# Side-chain requirements of a minibinder against a Campylobacter flavin reductase

The target is a flavin reductase from Campylobacter, or possibly one domain of it. Its site combines strands bearing aromatic and aliphatic side chains with neighbouring helices and a polar loop.

Target sequence: MPLQKVDINKAYRLINHGPTLIICASHDDVVDAMIASWVCPLDYDKITAVVDSGSFTRSLFEKSGKFGLCVPFFKDTALVARLGTTSMHSDKNKLAGVEMFYENGVPLLKECAAYMVCEIIKDAKNESEFDLFKAKVVVAYADTRVFEGGHWKFENLDDELKTPHYVAGGQFYADGTAKFEEKAAVIG

Starting minibinder, 67 residues: GLTLKEKLKKAVKNDSQEERFEMFKEFNLGIETGKATFKEFFKGLTPKELYFYTKGHQEYNIEVFQN

In silico complex, binder last:
């Protein structure tokens, strides 16, 4: 997998289009992964994420102070759906067949389009009242087949290599029709 | 006219999807062109406003990227 580091000033572009994301966390040799849709940039190198107080994964990253954020490919929506409908509270085999790797002490799911390693910026009021977490993005990576030079290559990609957007009732959309305008790209 | 931050606060107060989408469109263009910054936009937002922004971001992007 041709992962390359992403310039941290461009990392926000990995999630700014609103794809369905995977949050991975570990603590004391317990690892979990969950699906999150309410994640957005807070700064070039910071994000917000709303994660339900009942989440098993949340219980892990609250203790470790860190989590991995993965941007899956559209071709992997079956895995995304399984992770989103299974809880480690009730199914210890949730992660069966799921391969992970570690970066900066944080688990990440293999074969994703992009990654962020996140360290929580503690804010008790946001966390307790709104289930809202702020985090600093320490490092980011992307598969250069689909993201390079600070932008996605969706205009040249099959839907399978685009990113998923979960709507409701089991329905996912891939990123839509894309065009590349070189004139706009030189602005940023 | 209203600043971007004032548009966000108005959208939160009115609970208006249309006002939210117009604000996100303007904000994304502003970040891209350098006319807006993350720091200035988020400065002084309440926890409720930040929560509203985070949830609304996903809704906006579904609307934009499906069409």
């Amino acid at each position: 997998m041709p992962l390359q580091k992403v310039d941290i000033n461009k990392a926000y572009r990995l999630i700014n289009h609103g794809p369905t994301l995977i949050i991975c966390a570990s603590h004391d040799d317990v690892v979990d992964a969950m699906i999150a849709s309410w994640v957005c940039p807070l700064d070039y190198d910071k994000i917000t994420a709303v994660v339900d107080s009942g989440s098993f994964t949340r219980s892990l990253f609250e203790k470790s102070g860190k989590f991995g954020l993965c941007v899956p490919f559209f071709k992997d929506t079956a895995l995304v759906a399984r992770l989103g409908t299974t809880s480690m509270h009730s199914d210890k085999n949730k992660l069966a067949g799921v391969e992970m790797f570690y970066e900066n002490g944080v688990p990440l799911l293999k074969e994703c389009a992009a990654y962020m390693v996140c360290e929580i910026i503690k804010d008790a009021k946001n966390e307790s009242e709104f289930d809202l977490f702020k985090a600093k993005v320490v490092v980011a990576y992307a598969d250069t087949r689909v993201f390079e030079g600070g932008h996605w290559k969706f205009e040249n990609l099959d839907d399978e290599l685009k990113t998923p957007h979960y709507v409701a009732g089991g329905q996912f959309y891939a990123d839509g029709t894309a065009k590349f305008e070189e004139k706009a790209a030189v602005i940023g | 006219g209203l600043t971007l931050k004032e548009k966000l606060k108005k959208a939160v107060k009115n609970d208006s999807q249309e006002e939210r989408f117009e604000m996100f469109k303007e904000f994304n263009l502003g970040i891209e062109t350098g006319k807006a910054t993350f720091k200035e936009f988020f400065k002084g937002l309440t926890p409720k406003e930040l929560y509203f922004y985070t949830k609304g971001h996903q809704e906006y992007n579904i609307e934009v990227f499906q069409n």

The binder meets this surface mainly through helix 4, supported by helices 2 and 3. All structures and effects on binding described here are computed, not measured. Each candidate is made from the best design so far and compared with it. Residues belong to the binder unless assigned to the target.

## 1. K48→R/L50→V

In helix 4, K48 rests against target F130, and L50 against target T48 and L132. Given these replacements, predicted binding drops. No reliable pose emerges, and the effects of the bulkier cation and the shorter hydrophobe cannot be separated here.

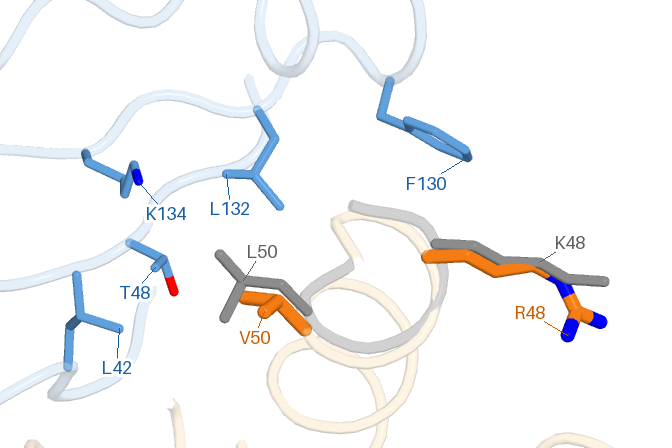
K48→R/L50→V is overlaid on the earlier pose, with old side chains gray, new ones orange and target residues, including T48, F130 and L132, blue. Throughout, dashed lines are the polar contacts of just the one model drawn; a bond that most other predictions lack is treated as absent in the text.

## 2. N28→L/Y51→F

N28 in helix 2 grazes target N16, while Y51 in helix 4 lies against target V50 and F130. In silico, affinity declines relative to the best design so far. The binder's placement becomes uncertain. Both replacements remove hydrogen-bonding groups, and either loss could matter.

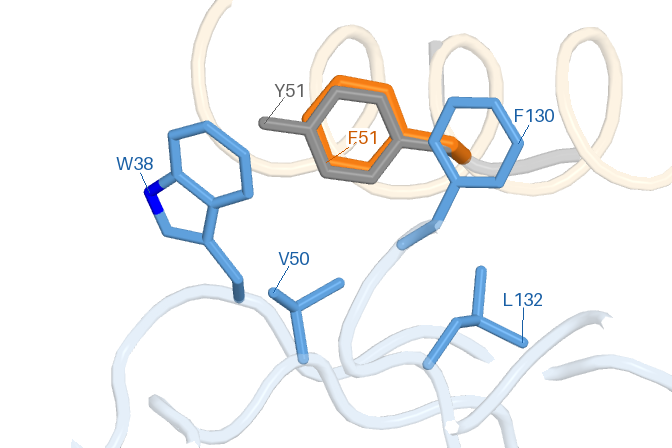
Y51→F is shown beside target W38, V50, F130 and L132.

## 3. L50→V

L50, which contacts target T48 and L132, now changes alone. Against the target, this variant is predicted to perform worse than the best design so far. There is no dependable pose, but valine plausibly falls short of the target strands, and its β-branching suits a helix less well.

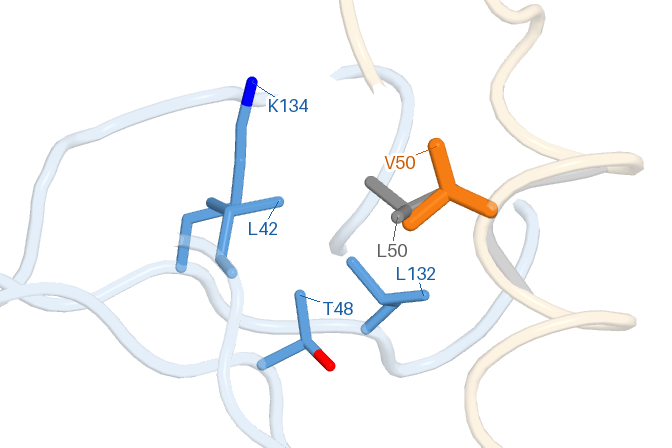
L50→V is overlaid on the earlier pose near target L42, T48, L132 and K134.

## 4. I31→L/F42→Y

I31 in helix 2 touches target Y12, and F42 in helix 3 touches target L42. With both replaced, the binder is likely on par with the best design so far, and neither replacement is kept.

Both contacts survive, and Y42 also reaches target K46. Elsewhere, N28 and Y53 gain hydrogen bonds, L50 shifts from target T48 to target L42, and K39 loses both its salt bridge to target D43 and its proximity to the like-charged target K46. These changes may cancel.

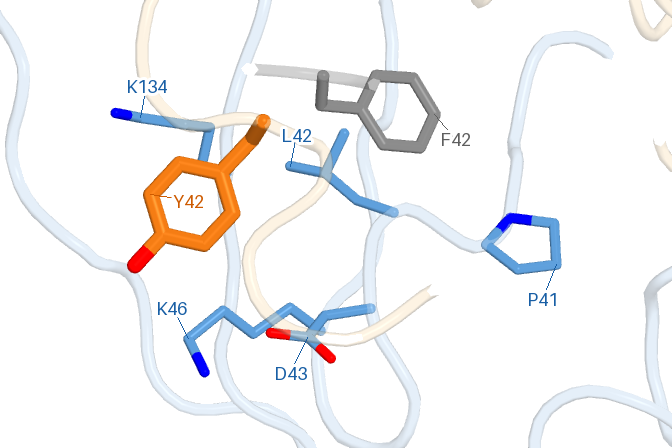
F42→Y is shown with target L42, D43 and K46.

## 5. Q58→H

Q58 in helix 4 lies against target S37 and W38. Once histidine is introduced, the modelled interaction persists at about the same strength, so the starting design stays. H58 keeps both contacts and adds a hydrogen bond to the backbone of target S37, which may only repay the cost of displacing water.

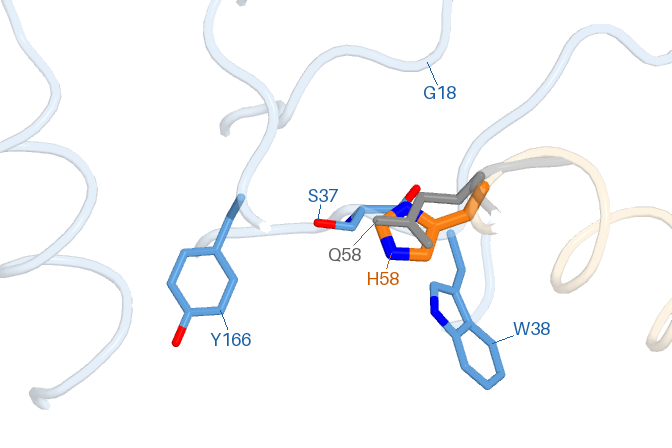
Q58→H appears beside target S37 and W38.

## 6. I31→L/N61→H

I31 contacts target Y12, while N61 in helix 4 hydrogen-bonds to the backbone of target N16 and nestles against target H17 and G18. For this variant, we would expect weaker binding than for the best design so far. No trustworthy pose results. Because L31 is tolerated in candidate 4, suspicion falls on H61.

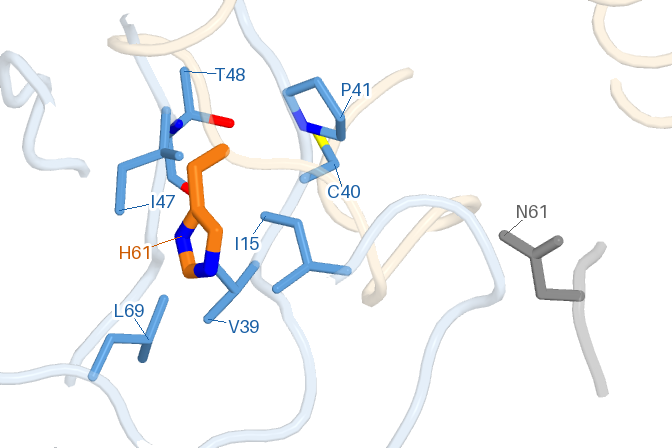
N61→H is overlaid on the earlier pose, with target I15, V39, C40 and P41 among the residues drawn.

## 7. I31→G/P47→V

I31 covers target Y12, and P47, early in helix 4, meets target K125, N126 and F130. Given this pair, computed binding drops. The complex is too uncertain to interpret, although glycine removes a packing side chain and valine may start the helix less well than proline.

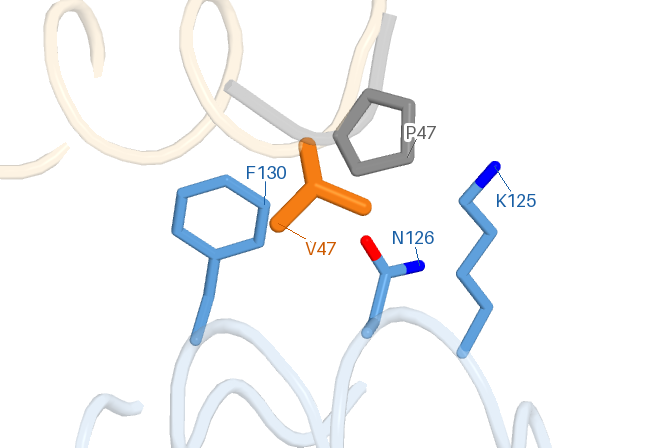
P47→V is overlaid on the earlier pose beside target K125, N126 and F130.

## 8. T54→F/K55→Y

Midway along helix 4, T54 touches target W38, C40, T48 and V50 and hydrogen-bonds to that threonine; K55 leans on target W38. In silico, affinity falls below that of the best design so far. No convincing pose is found. Two new rings may crowd a closely fitted region, but neither is tested alone.

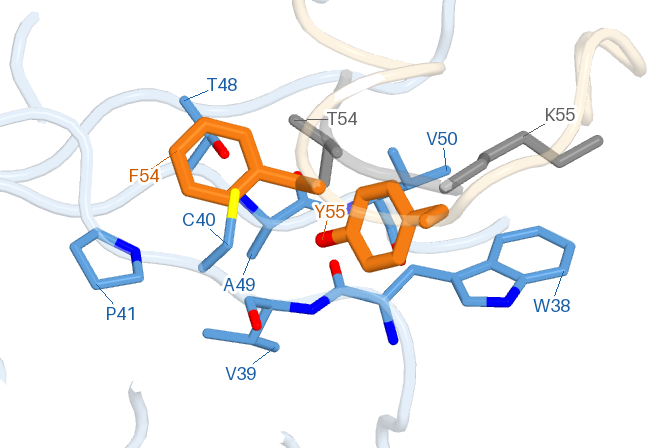
T54→F/K55→Y is overlaid on the earlier pose near target W38, C40, T48 and V50.

## 9. F38→G/Q58→A

F38 in helix 3 spans target Y12, P41, L42, D43 and Y44, while Q58 meets target S37 and W38. The variant is predicted to perform worse than the best design so far, and its position is unresolved. Losing the broadly packed phenyl ring is a plausible cause, though shortening residue 58 may contribute.

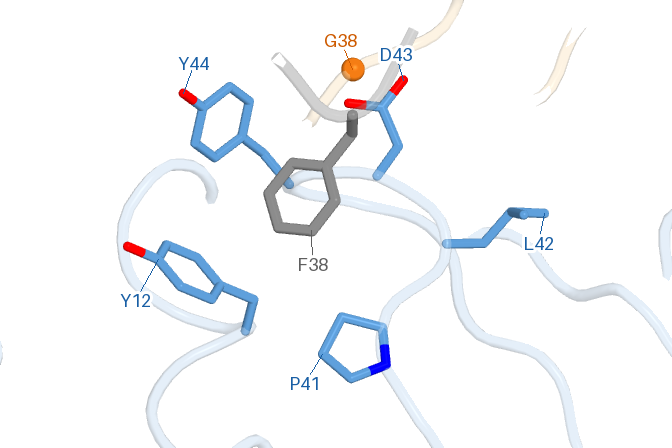
F38→G is overlaid on the earlier pose among target Y12, P41, L42, D43 and Y44.

## 10. L50→W/K55→V

L50 sits against target T48 and L132, and K55 against target W38. These replacements likely make a poorer binder than the best design so far. Without a reliable pose the reason is conjectural: tryptophan may be too large, or valine may lack lysine's reach.

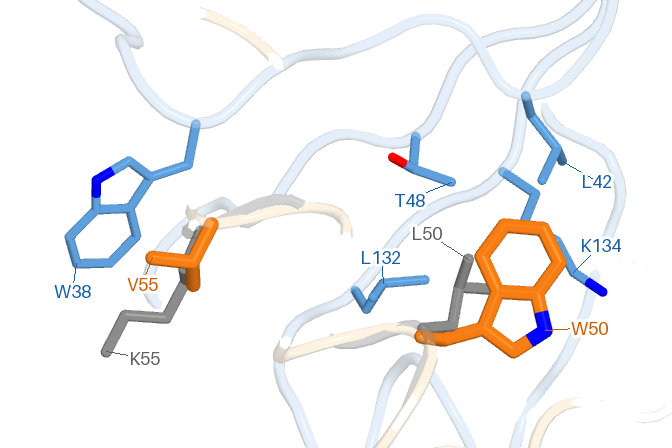
L50→W/K55→V is overlaid on the earlier pose near target W38, T48 and L132.

## 11. Y53→I/N61→H

Y53 in helix 4 touches target C40, and N61 engages the target loop from N16 to G18. Once both are replaced, the predicted interaction weakens. No new contacts can be assigned. Histidine 61 is shared with candidate 6, but a cost from I53 cannot be excluded.

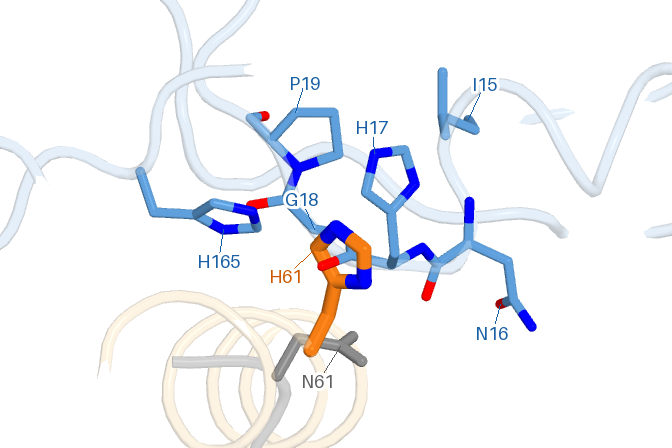
N61→H is overlaid on the earlier pose beside target N16, H17, G18 and H165.

## 12. N61→H

N61, with its hydrogen bond to the backbone of target N16, is now replaced alone. We would expect binding to be weaker than for the best design so far. The pose is again uncertain, but the ring probably cannot reproduce the small amide's fit against the loop. This replacement could suffice to explain candidates 6 and 11.

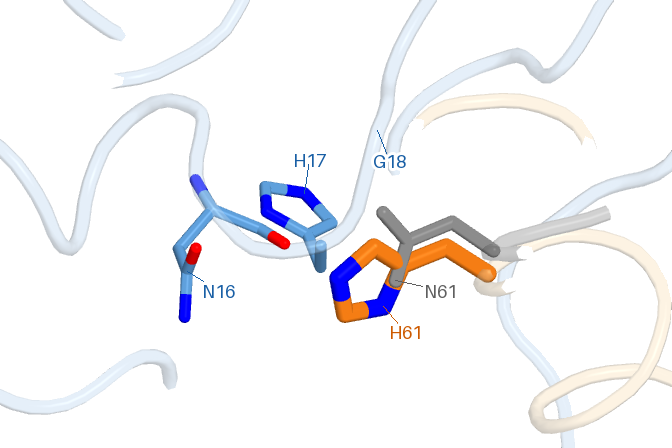
N61→H is shown with target N16, H17 and G18.

## 13. F42→Y/Q58→R

F42 contacts target L42, and Q58 contacts target S37 and W38. With these replacements, modelled binding drops and no dependable arrangement remains. Since Y42 is tolerated in candidate 4, the long, charged arginine is the likelier cause.

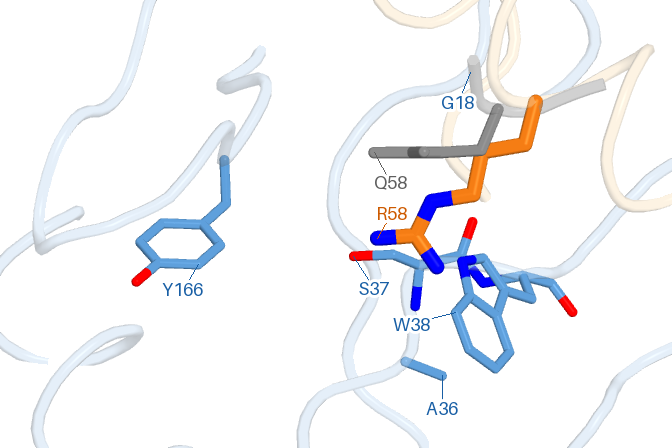
Q58→R is overlaid on the earlier pose near target S37, W38 and Y166.

## 14. F65→I

Near the end of helix 4, F65 rests on target H17 and shares a backbone hydrogen bond with target G176. In silico, affinity improves greatly over the best design so far, and I65 is carried forward.

Isoleucine instead contacts target H165, Y173 and D175, while N28 gains a hydrogen bond to target N16. The compact, branched side chain seems to fit this neighbouring patch, perhaps letting the whole binder settle more favorably.

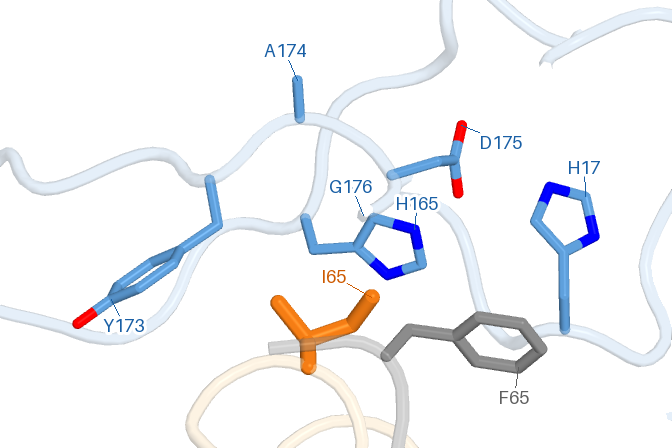
F65→I is shown among target H17, H165, Y173, D175 and G176.

## 15. T54→A/Q58→H

In the I65 design, T54 touches target W38, C40 and V50 and hydrogen-bonds to target T48; Q58 meets target S37 and W38. The variant is predicted to perform better than the best design so far, and both replacements are carried forward.

A54 only brushes its target neighbours, and H58 lies against target W38. Y53 gains a hydrogen bond to the backbone of target P41, which H57 now also touches. A small adjustment of the helix may be responsible, but neither replacement is isolated in this background.

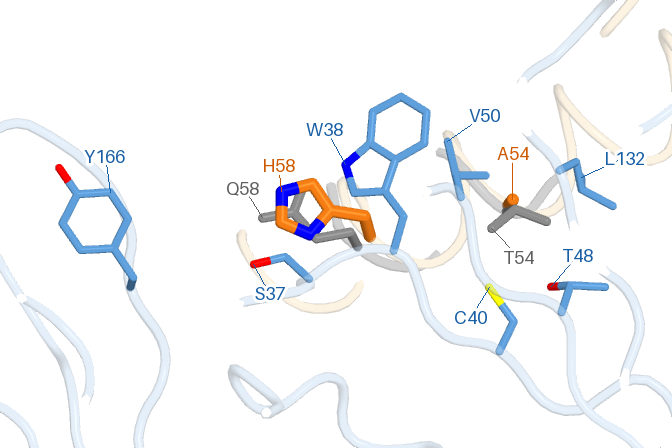
T54→A/Q58→H appears with target S37, W38, C40, T48 and V50.

## 16. R20→F/A54→T

R20 in helix 2 has no consistent target contact, and A54 only skims target W38, C40, T48, V50 and L132. This pair likely gives a better binder than the best design so far, and both replacements are kept.

T54 recovers its packing and its hydrogen bond to target T48, and L50 reaches target K134, although Y53 and H57 lose their contacts with target P41. F20 makes no lasting contact either. The restored threonine offers a visible explanation, but an effect of F20 on the binder's own fold remains possible.

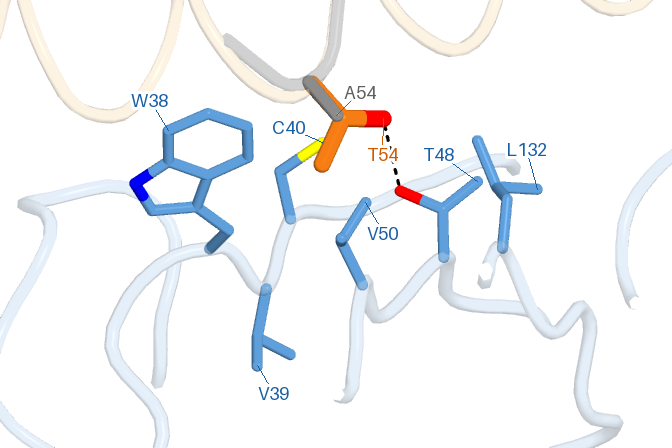
A54→T is shown against target W38, C40, T48 and V50.

## 17. E32→D

E32 in helix 2 lies against target Y12, hydrogen-bonds to it and forms a salt bridge with target R13. Once aspartate is introduced, the predicted interaction stays about as strong, and E32 is retained. The shorter acid keeps only the hydrogen bond, suggesting that the salt bridge and packing add little.

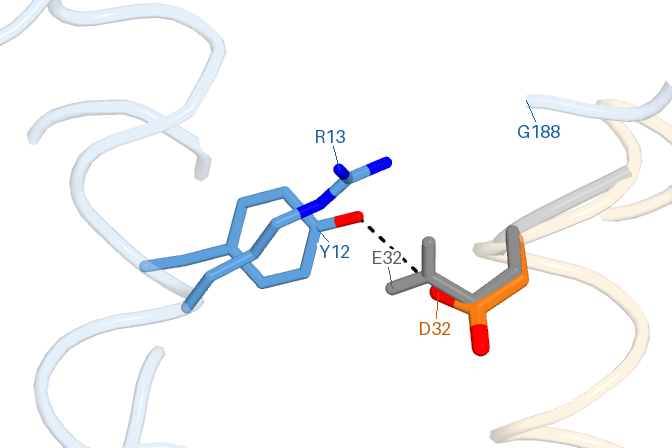
E32→D appears beside target Y12, R13 and G188.

## 18. H58→F

H58 rests against target W38. For the phenylalanine variant, we would expect far weaker binding than for the best design so far, so histidine stays.

F58 touches target S37 and W38, while E32 loses its contacts with target Y12 and R13. These changes do not readily explain so large a decline. Position 58 may need a polar group, which glutamine and histidine both supply.

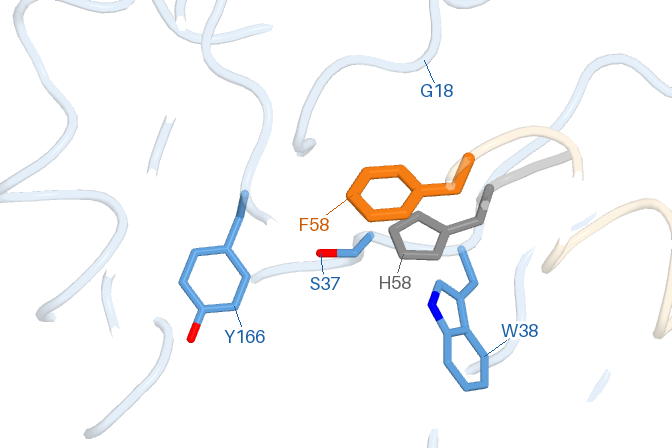
H58→F is shown with target G18, S37, W38 and Y166.

## The best design and what the target favors

Candidate 16 is the best design overall. It differs from the start by R20→F/Q58→H/F65→I and is predicted to bind far better, with a confidently modelled interface.

Final sequence: GLTLKEKLKKAVKNDSQEEFFEMFKEFNLGIETGKATFKEFFKGLTPKELYFYTKGHHEYNIEVIQN

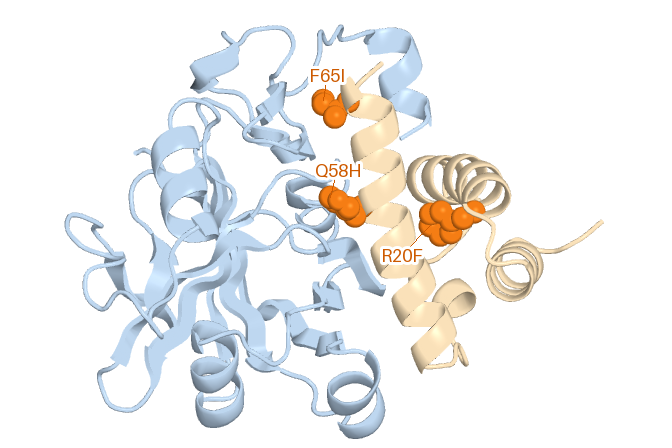
The final complex shows the target in pale blue and the binder in pale orange, with side chains that differ from the start as orange spheres.

The predictions favor an interface carried by helix 4. Single replacements give the clearest guidance: isoleucine over phenylalanine at 65, against target H165 and Y173; the small amide of asparagine at 61, against the target N16 backbone; leucine's reach at 50; and a polar, largely neutral histidine or glutamine at 58, beside target W38. Position 54 accommodates a small side chain, either threonine or alanine.

Around these positions, the modelled complex relies on hydrophobic packing from I31, F38, P47, Y51 and Y53, although their replacements are tested only in pairs, and on hydrogen bonds from the untested H57. Positions 31, 32 and 42 appear to tolerate conservative changes.

The predictions argue against valine at 50, histidine at 61 and especially phenylalanine at 58. Less certainly, they disfavor large rings at 50 or 54, arginine at 58, and glycine in place of the packing residues at 31 and 38.